# A nanobody against archaeal translation initiation factor 1A

The nanobody covers a patch of archaeal translation initiation factor 1A where an extended strand lies near a helix. The strand offers backbone groups for hydrogen bonding, and both elements present a mix of nonpolar and charged side chains.

Target sequence: MADDFEEDFKDDFEPEDEKPKLQEGEEVIRVRMPKGKEVLGIVEQLLGLRKMYVRCLDGKTRLCRVPGRLRRSMWVRQGDVVIIEPWEYEEDRGDIIFDYRKSQVDWLRRKGMLKDLEEF

Starting nanobody: ELQLVESGGGLVQAGGSLTVSCAASGRTSRIYWMGWSRQAPGKERELVAGILRDGTITYADTVKGRFTISRDNAKNTLYLQMNSLKPEDTAMYYCAAVLLENGWIVGEYWGQGTQVTVSG

Backbone model:
């Protein structure tokens, strides 16, 4: 009953978050990727107070936090795959800006994008 | 829409070499990752090698040191040079590509595959 989708492309500012149309047989996949200085990482140890150690794809382990703007929408658990934004002047620290769901992690793993983080 | 066409498969004796190719056409400017997967009879499809837009390369442990992935961005063509082939490398080899739009993975495309058979 949804109409022919003219509404799906126009009222959002930019179609940045719009679901792409699928070819026949194509699975729907929506996975955010790091950009700029952002890096992938795995949460190794929760420290409380929204702080944790994260082993990052660039080989560094960082002391990271969930920033205040995300604390109400993001519950990070040990073993989660996350996107880290490193701090500008303390490169051994960072903010967690995205927390992947299991299906997204499975997809990343199938493509070998997590191999350098050893084995999740 | 993106199309992927593999070529170069065939029959080769153990210890021999073979190169397979994958030509991409269509929305090639959005390609974020390209790679090769293979599926042997009775087994699940497995990643063989992949290359990110930034040139980062990943190999499966079973082929590391024997296979080389490369790409020619001017021709939008992905290559897999396979050396020291073994009977267990016999499989259908599939080219895959993943598209990125506005920081998100928005599509995964597969070719029809090319058969590689290693005798001996």

Residues are numbered sequentially along each chain, without an antibody numbering scheme. At the start, the binder's CDR3 loop runs along target residues R30 to M33 and reaches the helix at W107 and K111. CDR1, CDR2 and the framework add contacts around target K111 to K115.

All structures and outcomes here are computed, and none has been confirmed by experiment. Each variant makes one substitution in the working design, the best binder so far, and is compared with it.

## 1. E108N

E108N, in CDR3, is predicted to weaken binding greatly. The original glutamate forms a salt bridge with target K111 and a hydrogen bond to target W107. Asparagine is shorter and uncharged, so it may be unable to replace them, though the variant has no reliable pose to inspect. E108 stays.

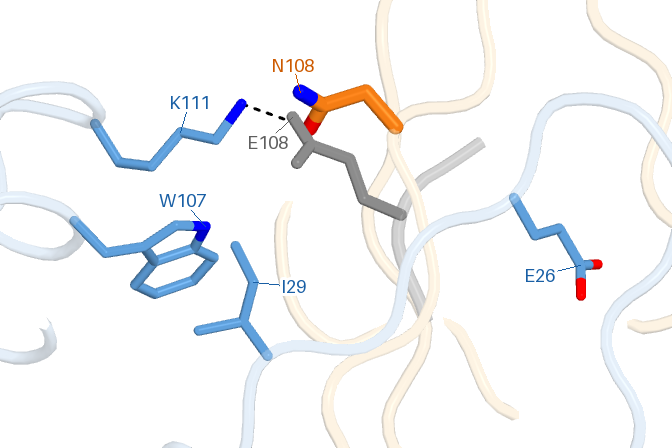
E108N is shown with the old side chain in gray, the new one in orange, and target E26, I29, W107 and K111 in blue. Throughout, dashed lines are the polar contacts of just the one model drawn; the text follows the consensus of the predictions, so the two can differ.

## 2. E108F

With E108F, predicted binding is far weaker. Phenylalanine can neither pair with the charge of target K111 nor accept a conventional hydrogen bond from target W107. That is a plausible cause, but the binder's placement is too uncertain to check it.

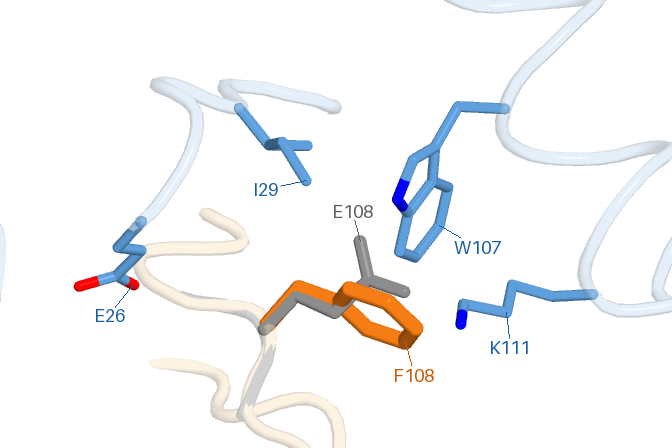
E108F is laid onto the earlier design's pose, beside target W107 and K111.

## 3. E108R

The charge reversal E108R is also predicted to weaken binding sharply. No trustworthy pose emerges, but arginine would put a positive charge where glutamate pairs with the positive target K111. The starting sequence remains the working design.

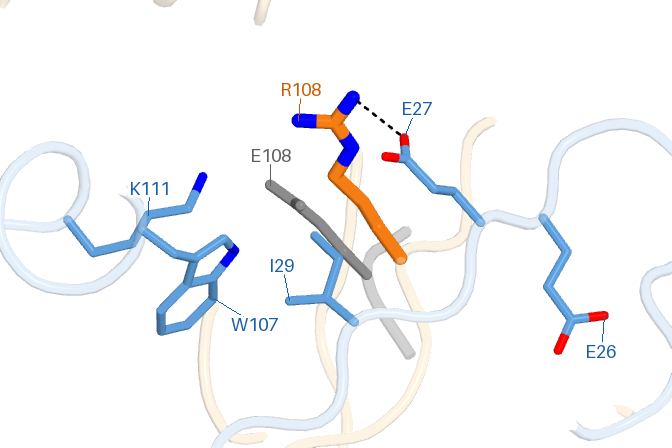
E108R appears with target E26, E27, W107 and K111.

## 4. G107R

G107R, one position earlier in CDR3, is predicted to strengthen binding. Glycine only grazes target E26, whereas arginine has the reach and charge to form a salt bridge with it. The pose also shifts: binder V106 gains a backbone hydrogen bond with target I29, while binder I105 loses its packing against target V31. The charge pair and the added backbone pairing may both contribute. G107R joins the working design.

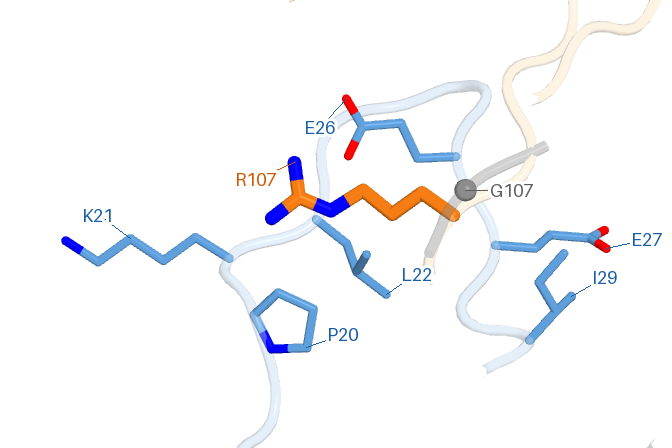
G107R is shown with target residues including E26, E27 and I29.

## 5. Y32L

In CDR1, Y32L is predicted to weaken binding. Tyrosine rests against target M33 and M113, while the smaller leucine finds no lasting contact. As the binder moves, its V106 gains nonpolar contacts, but its W33 leaves target M113 and its T58 leaves target G112. The broad ring probably suits these methionines better, and Y32 is kept.

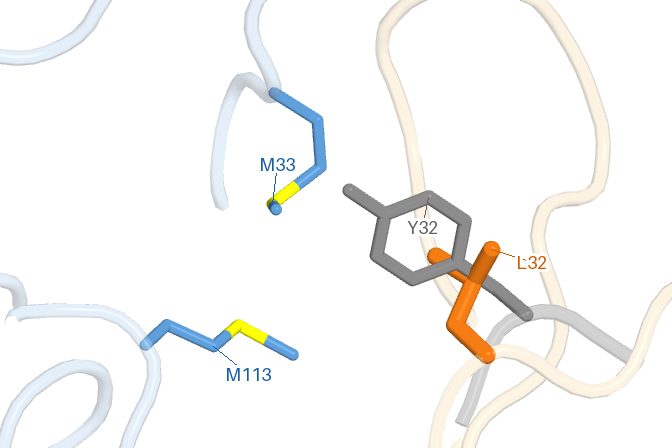
Y32L is shown beside target M33 and M113.

## 6. L100V

Predicted binding weakens with L100V in CDR3. Both side chains touch target M33, but the pose changes. Binder W104 comes away from target R30 and V31, and binder I105 loses its backbone hydrogen bond to V31. New contacts from binder V106 and Y109 apparently do not compensate. Valine, shorter and branched close to the backbone, may seat the loop less well. L100 stays.

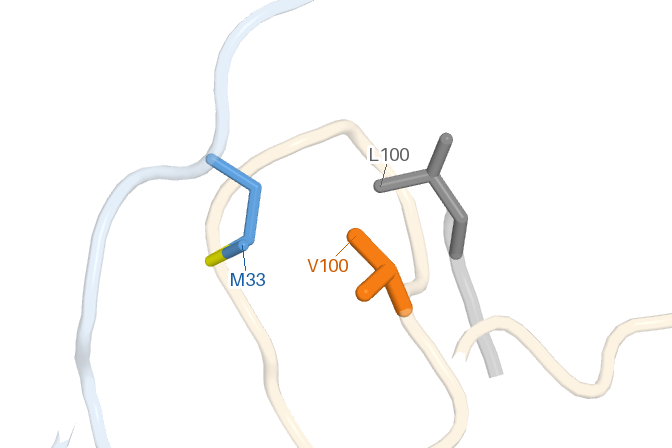
L100V appears next to target M33.

## 7. G103N

The CDR3 substitution G103N leaves predicted binding about the same. Asparagine preserves glycine's backbone hydrogen bond with target M33 and adds a contact with target K35. An extra contact need not be an advantage, and the working design keeps glycine.

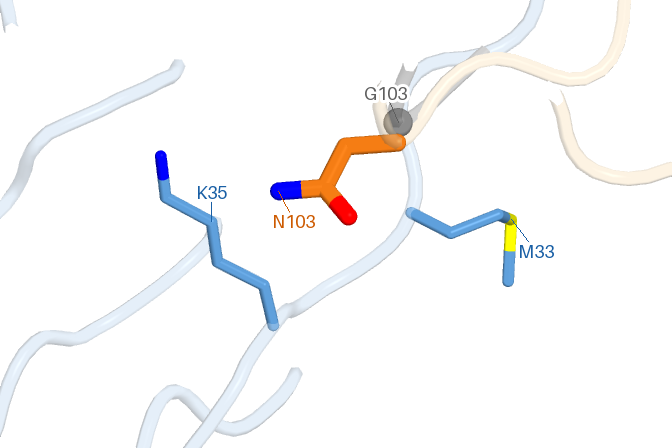
G103N is shown with target M33 and K35.

## 8. Y109K

Y109K, at the end of CDR3, is predicted to weaken binding. Lysine lies against target E26 as tyrosine does, and adds a salt bridge to it. Binder I105 regains packing against target V31, but binder E108 loses its hydrogen bond to target W107. That loss may outweigh a bridge to a glutamate already paired with binder R107. Y109 is retained.

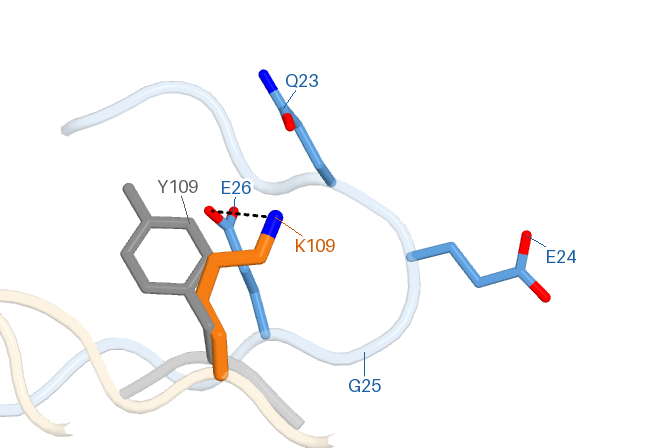
Y109K is shown alongside target Q23 to E26.

## 9. L52K

In CDR2, L52K is predicted to strengthen binding. Leucine touches target M113, whereas lysine has no persistent partner on the target, so the contacts do not explain the gain. A partly exposed site might suit a polar side chain, but that is conjecture. L52K is carried forward with G107R.

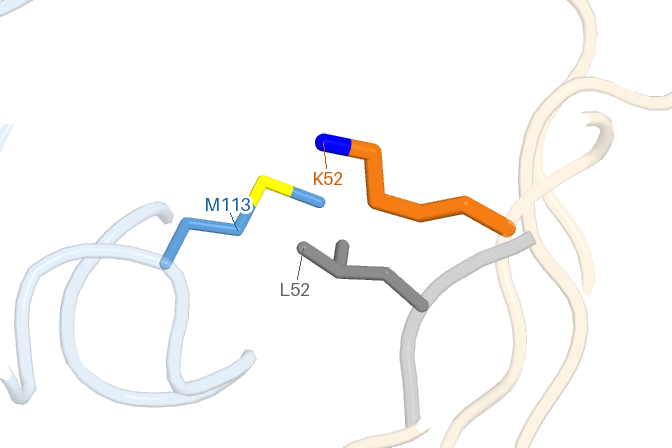
L52K appears with target M113.

## 10. Y32R

Y32R is predicted to weaken binding severely. In the working design, this CDR1 tyrosine leans on target M33. A flexible, charged arginine is probably a poor substitute against that nonpolar side chain, although the variant cannot be placed reliably. It is set aside.

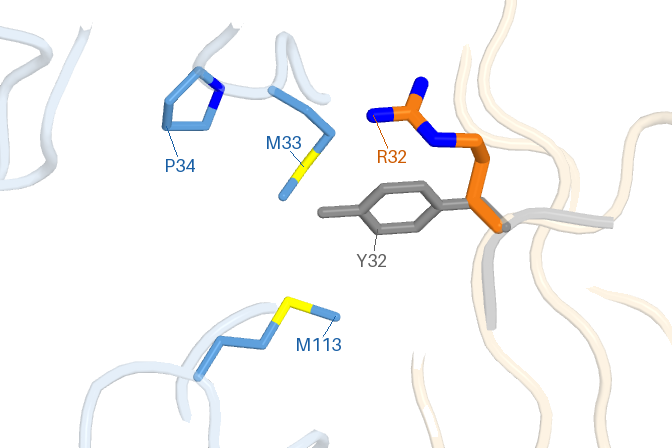
Y32R is laid onto the earlier design's pose, near target M33, P34 and M113.

## 11. E108Q

A large predicted weakening follows E108Q. Glutamine makes a hydrogen bond to target K111 and new contacts with target E27, but the salt bridge is gone, as are the hydrogen bond and packing with target W107. Glutamine nearly matches glutamate in size, so this comparison points to the negative charge, which asparagine, phenylalanine and arginine also lack. E108 remains.

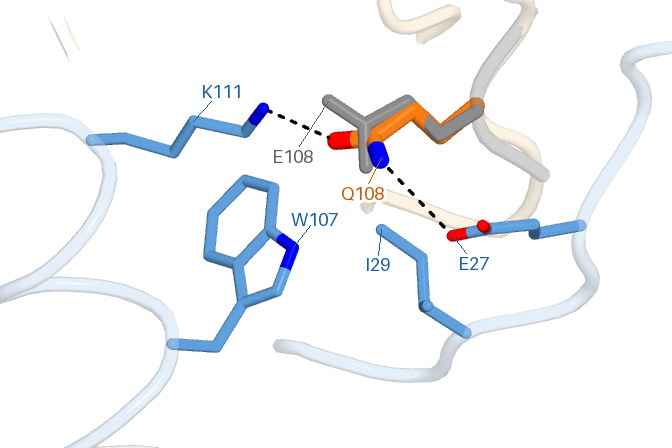
E108Q is shown with target E27, I29, W107 and K111, with the old binder laid onto the new pose.

## 12. G103A

G103A is predicted to weaken binding greatly. The backbone hydrogen bond to target M33 disappears, and alanine only brushes target V31 to M33. In the shifted pose, binder W104 trades its packing against target R30 and V31 for a backbone bond to V31. Glycine and asparagine readily adopt backbone angles that alanine disfavors, which could explain why both are tolerated here. Glycine stays.

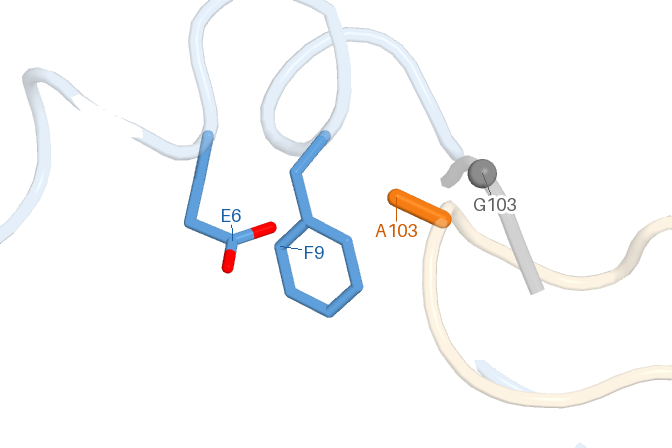
G103A is shown with target E6 and F9, with the old binder laid onto the new pose.

## 13. G103P

Binding is also predicted to weaken with G103P. Unlike alanine, proline keeps the backbone bond to target M33, perhaps explaining its smaller penalty. Despite gains elsewhere, binder W104 loses target R30, and binder L47 and Y59 lose contacts with the target helix. Proline's restricted backbone may distort the loop, and the substitution is dropped.

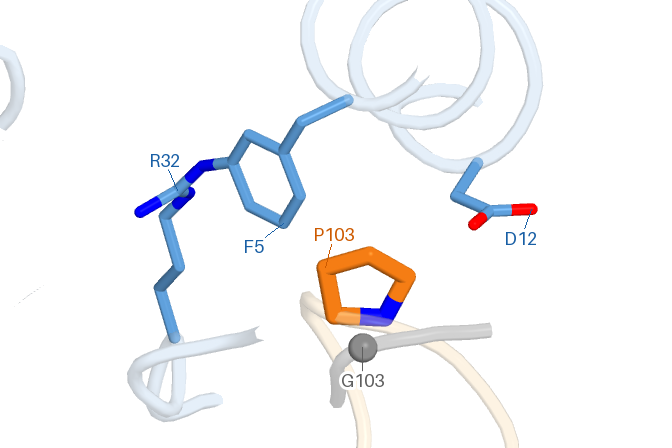
G103P is shown with target F5, D12 and R32, with the old binder laid onto the new pose.

## 14. Y32F

Y32F, which removes only a hydroxyl group, is predicted to weaken binding. Phenylalanine keeps the contact with target M33 and adds target M113, so the contacts offer no explanation. Together with the leucine and arginine variants, this suggests that the whole tyrosine side chain matters, hydroxyl included. Y32 is kept.

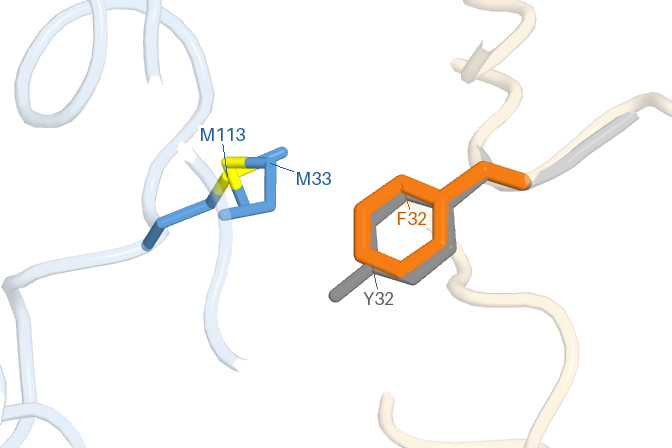
Y32F is shown with target M33 and M113, with the old binder laid onto the new pose.

## 15. V98A

Near the base of CDR3, V98A is predicted to strengthen binding greatly. Alanine still meets target W107, while binder R107 gains packing against target V28 and binder E108 against target I29. Less bulk beside the large tryptophan may let the loop settle closer to the strand. V98A enters the working design.

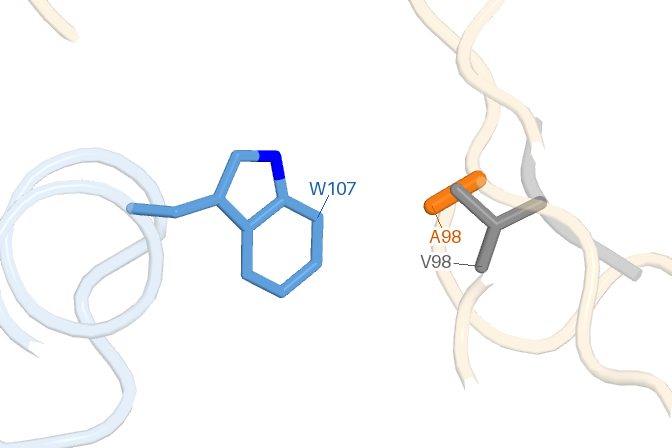
V98A is shown beside target W107.

## 16. L100M

L100M makes little difference to predicted binding. Methionine touches target M33 as leucine does, and binder K52 picks up a contact with target M113. Given the valine result, this site seems to prefer a longer nonpolar side chain without a branch next to the backbone. Leucine is retained.

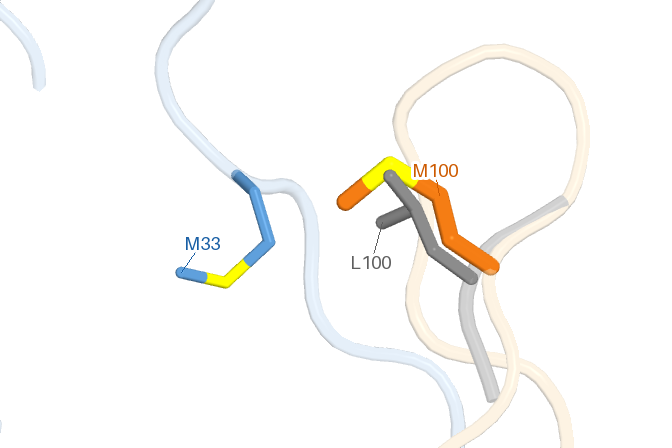
L100M appears beside target M33.

## The best design

The best design overall carries L52K, V98A and G107R. It is predicted to bind far more strongly than the start, and its interface is modelled with confidence.

Final nanobody: ELQLVESGGGLVQAGGSLTVSCAASGRTSRIYWMGWSRQAPGKERELVAGIKRDGTITYADTVKGRFTISRDNAKNTLYLQMNSLKPEDTAMYYCAAALLENGWIVREYWGQGTQVTVSG

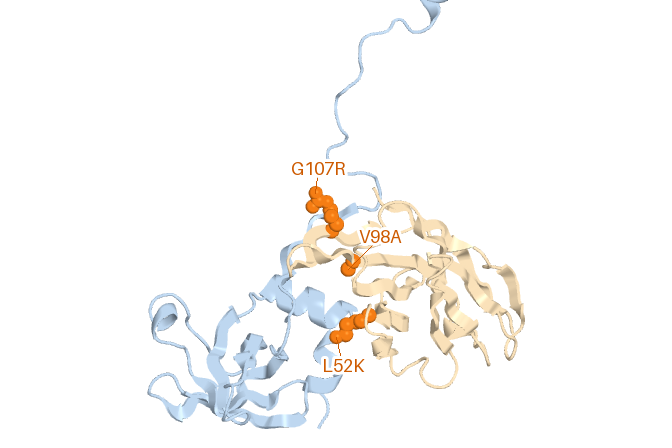
The final complex shows the target in pale blue and the binder in pale orange, with the side chains changed by L52K, V98A and G107R as orange spheres.

## What this target wants from a binder

The predictions favor a CDR3 that pairs backbone to backbone with the target, with binder G103, I105, V106 and E108 facing target M33, V31, I29 and E27, respectively. Binder W104 covers target R30 to R32 and F98, while binder W33, L47 and D61 meet the helix, although none of those side chains was varied.

Among charged residues, the predictions favor glutamate at binder position 108, for target K111 and W107, and arginine at 107, for target E26. Around target M33 they prefer tyrosine at binder position 32 and leucine or methionine at 100. They also favor a small alanine at binder position 98, beside target W107, along with glycine or asparagine at 103, lysine over leucine at 52, and tyrosine over lysine at 109.

On this computed evidence, the binder changes to avoid are removing the negative charge at 108, replacing the tyrosine at 32, putting alanine or proline at 103, and using valine at 98 or 100.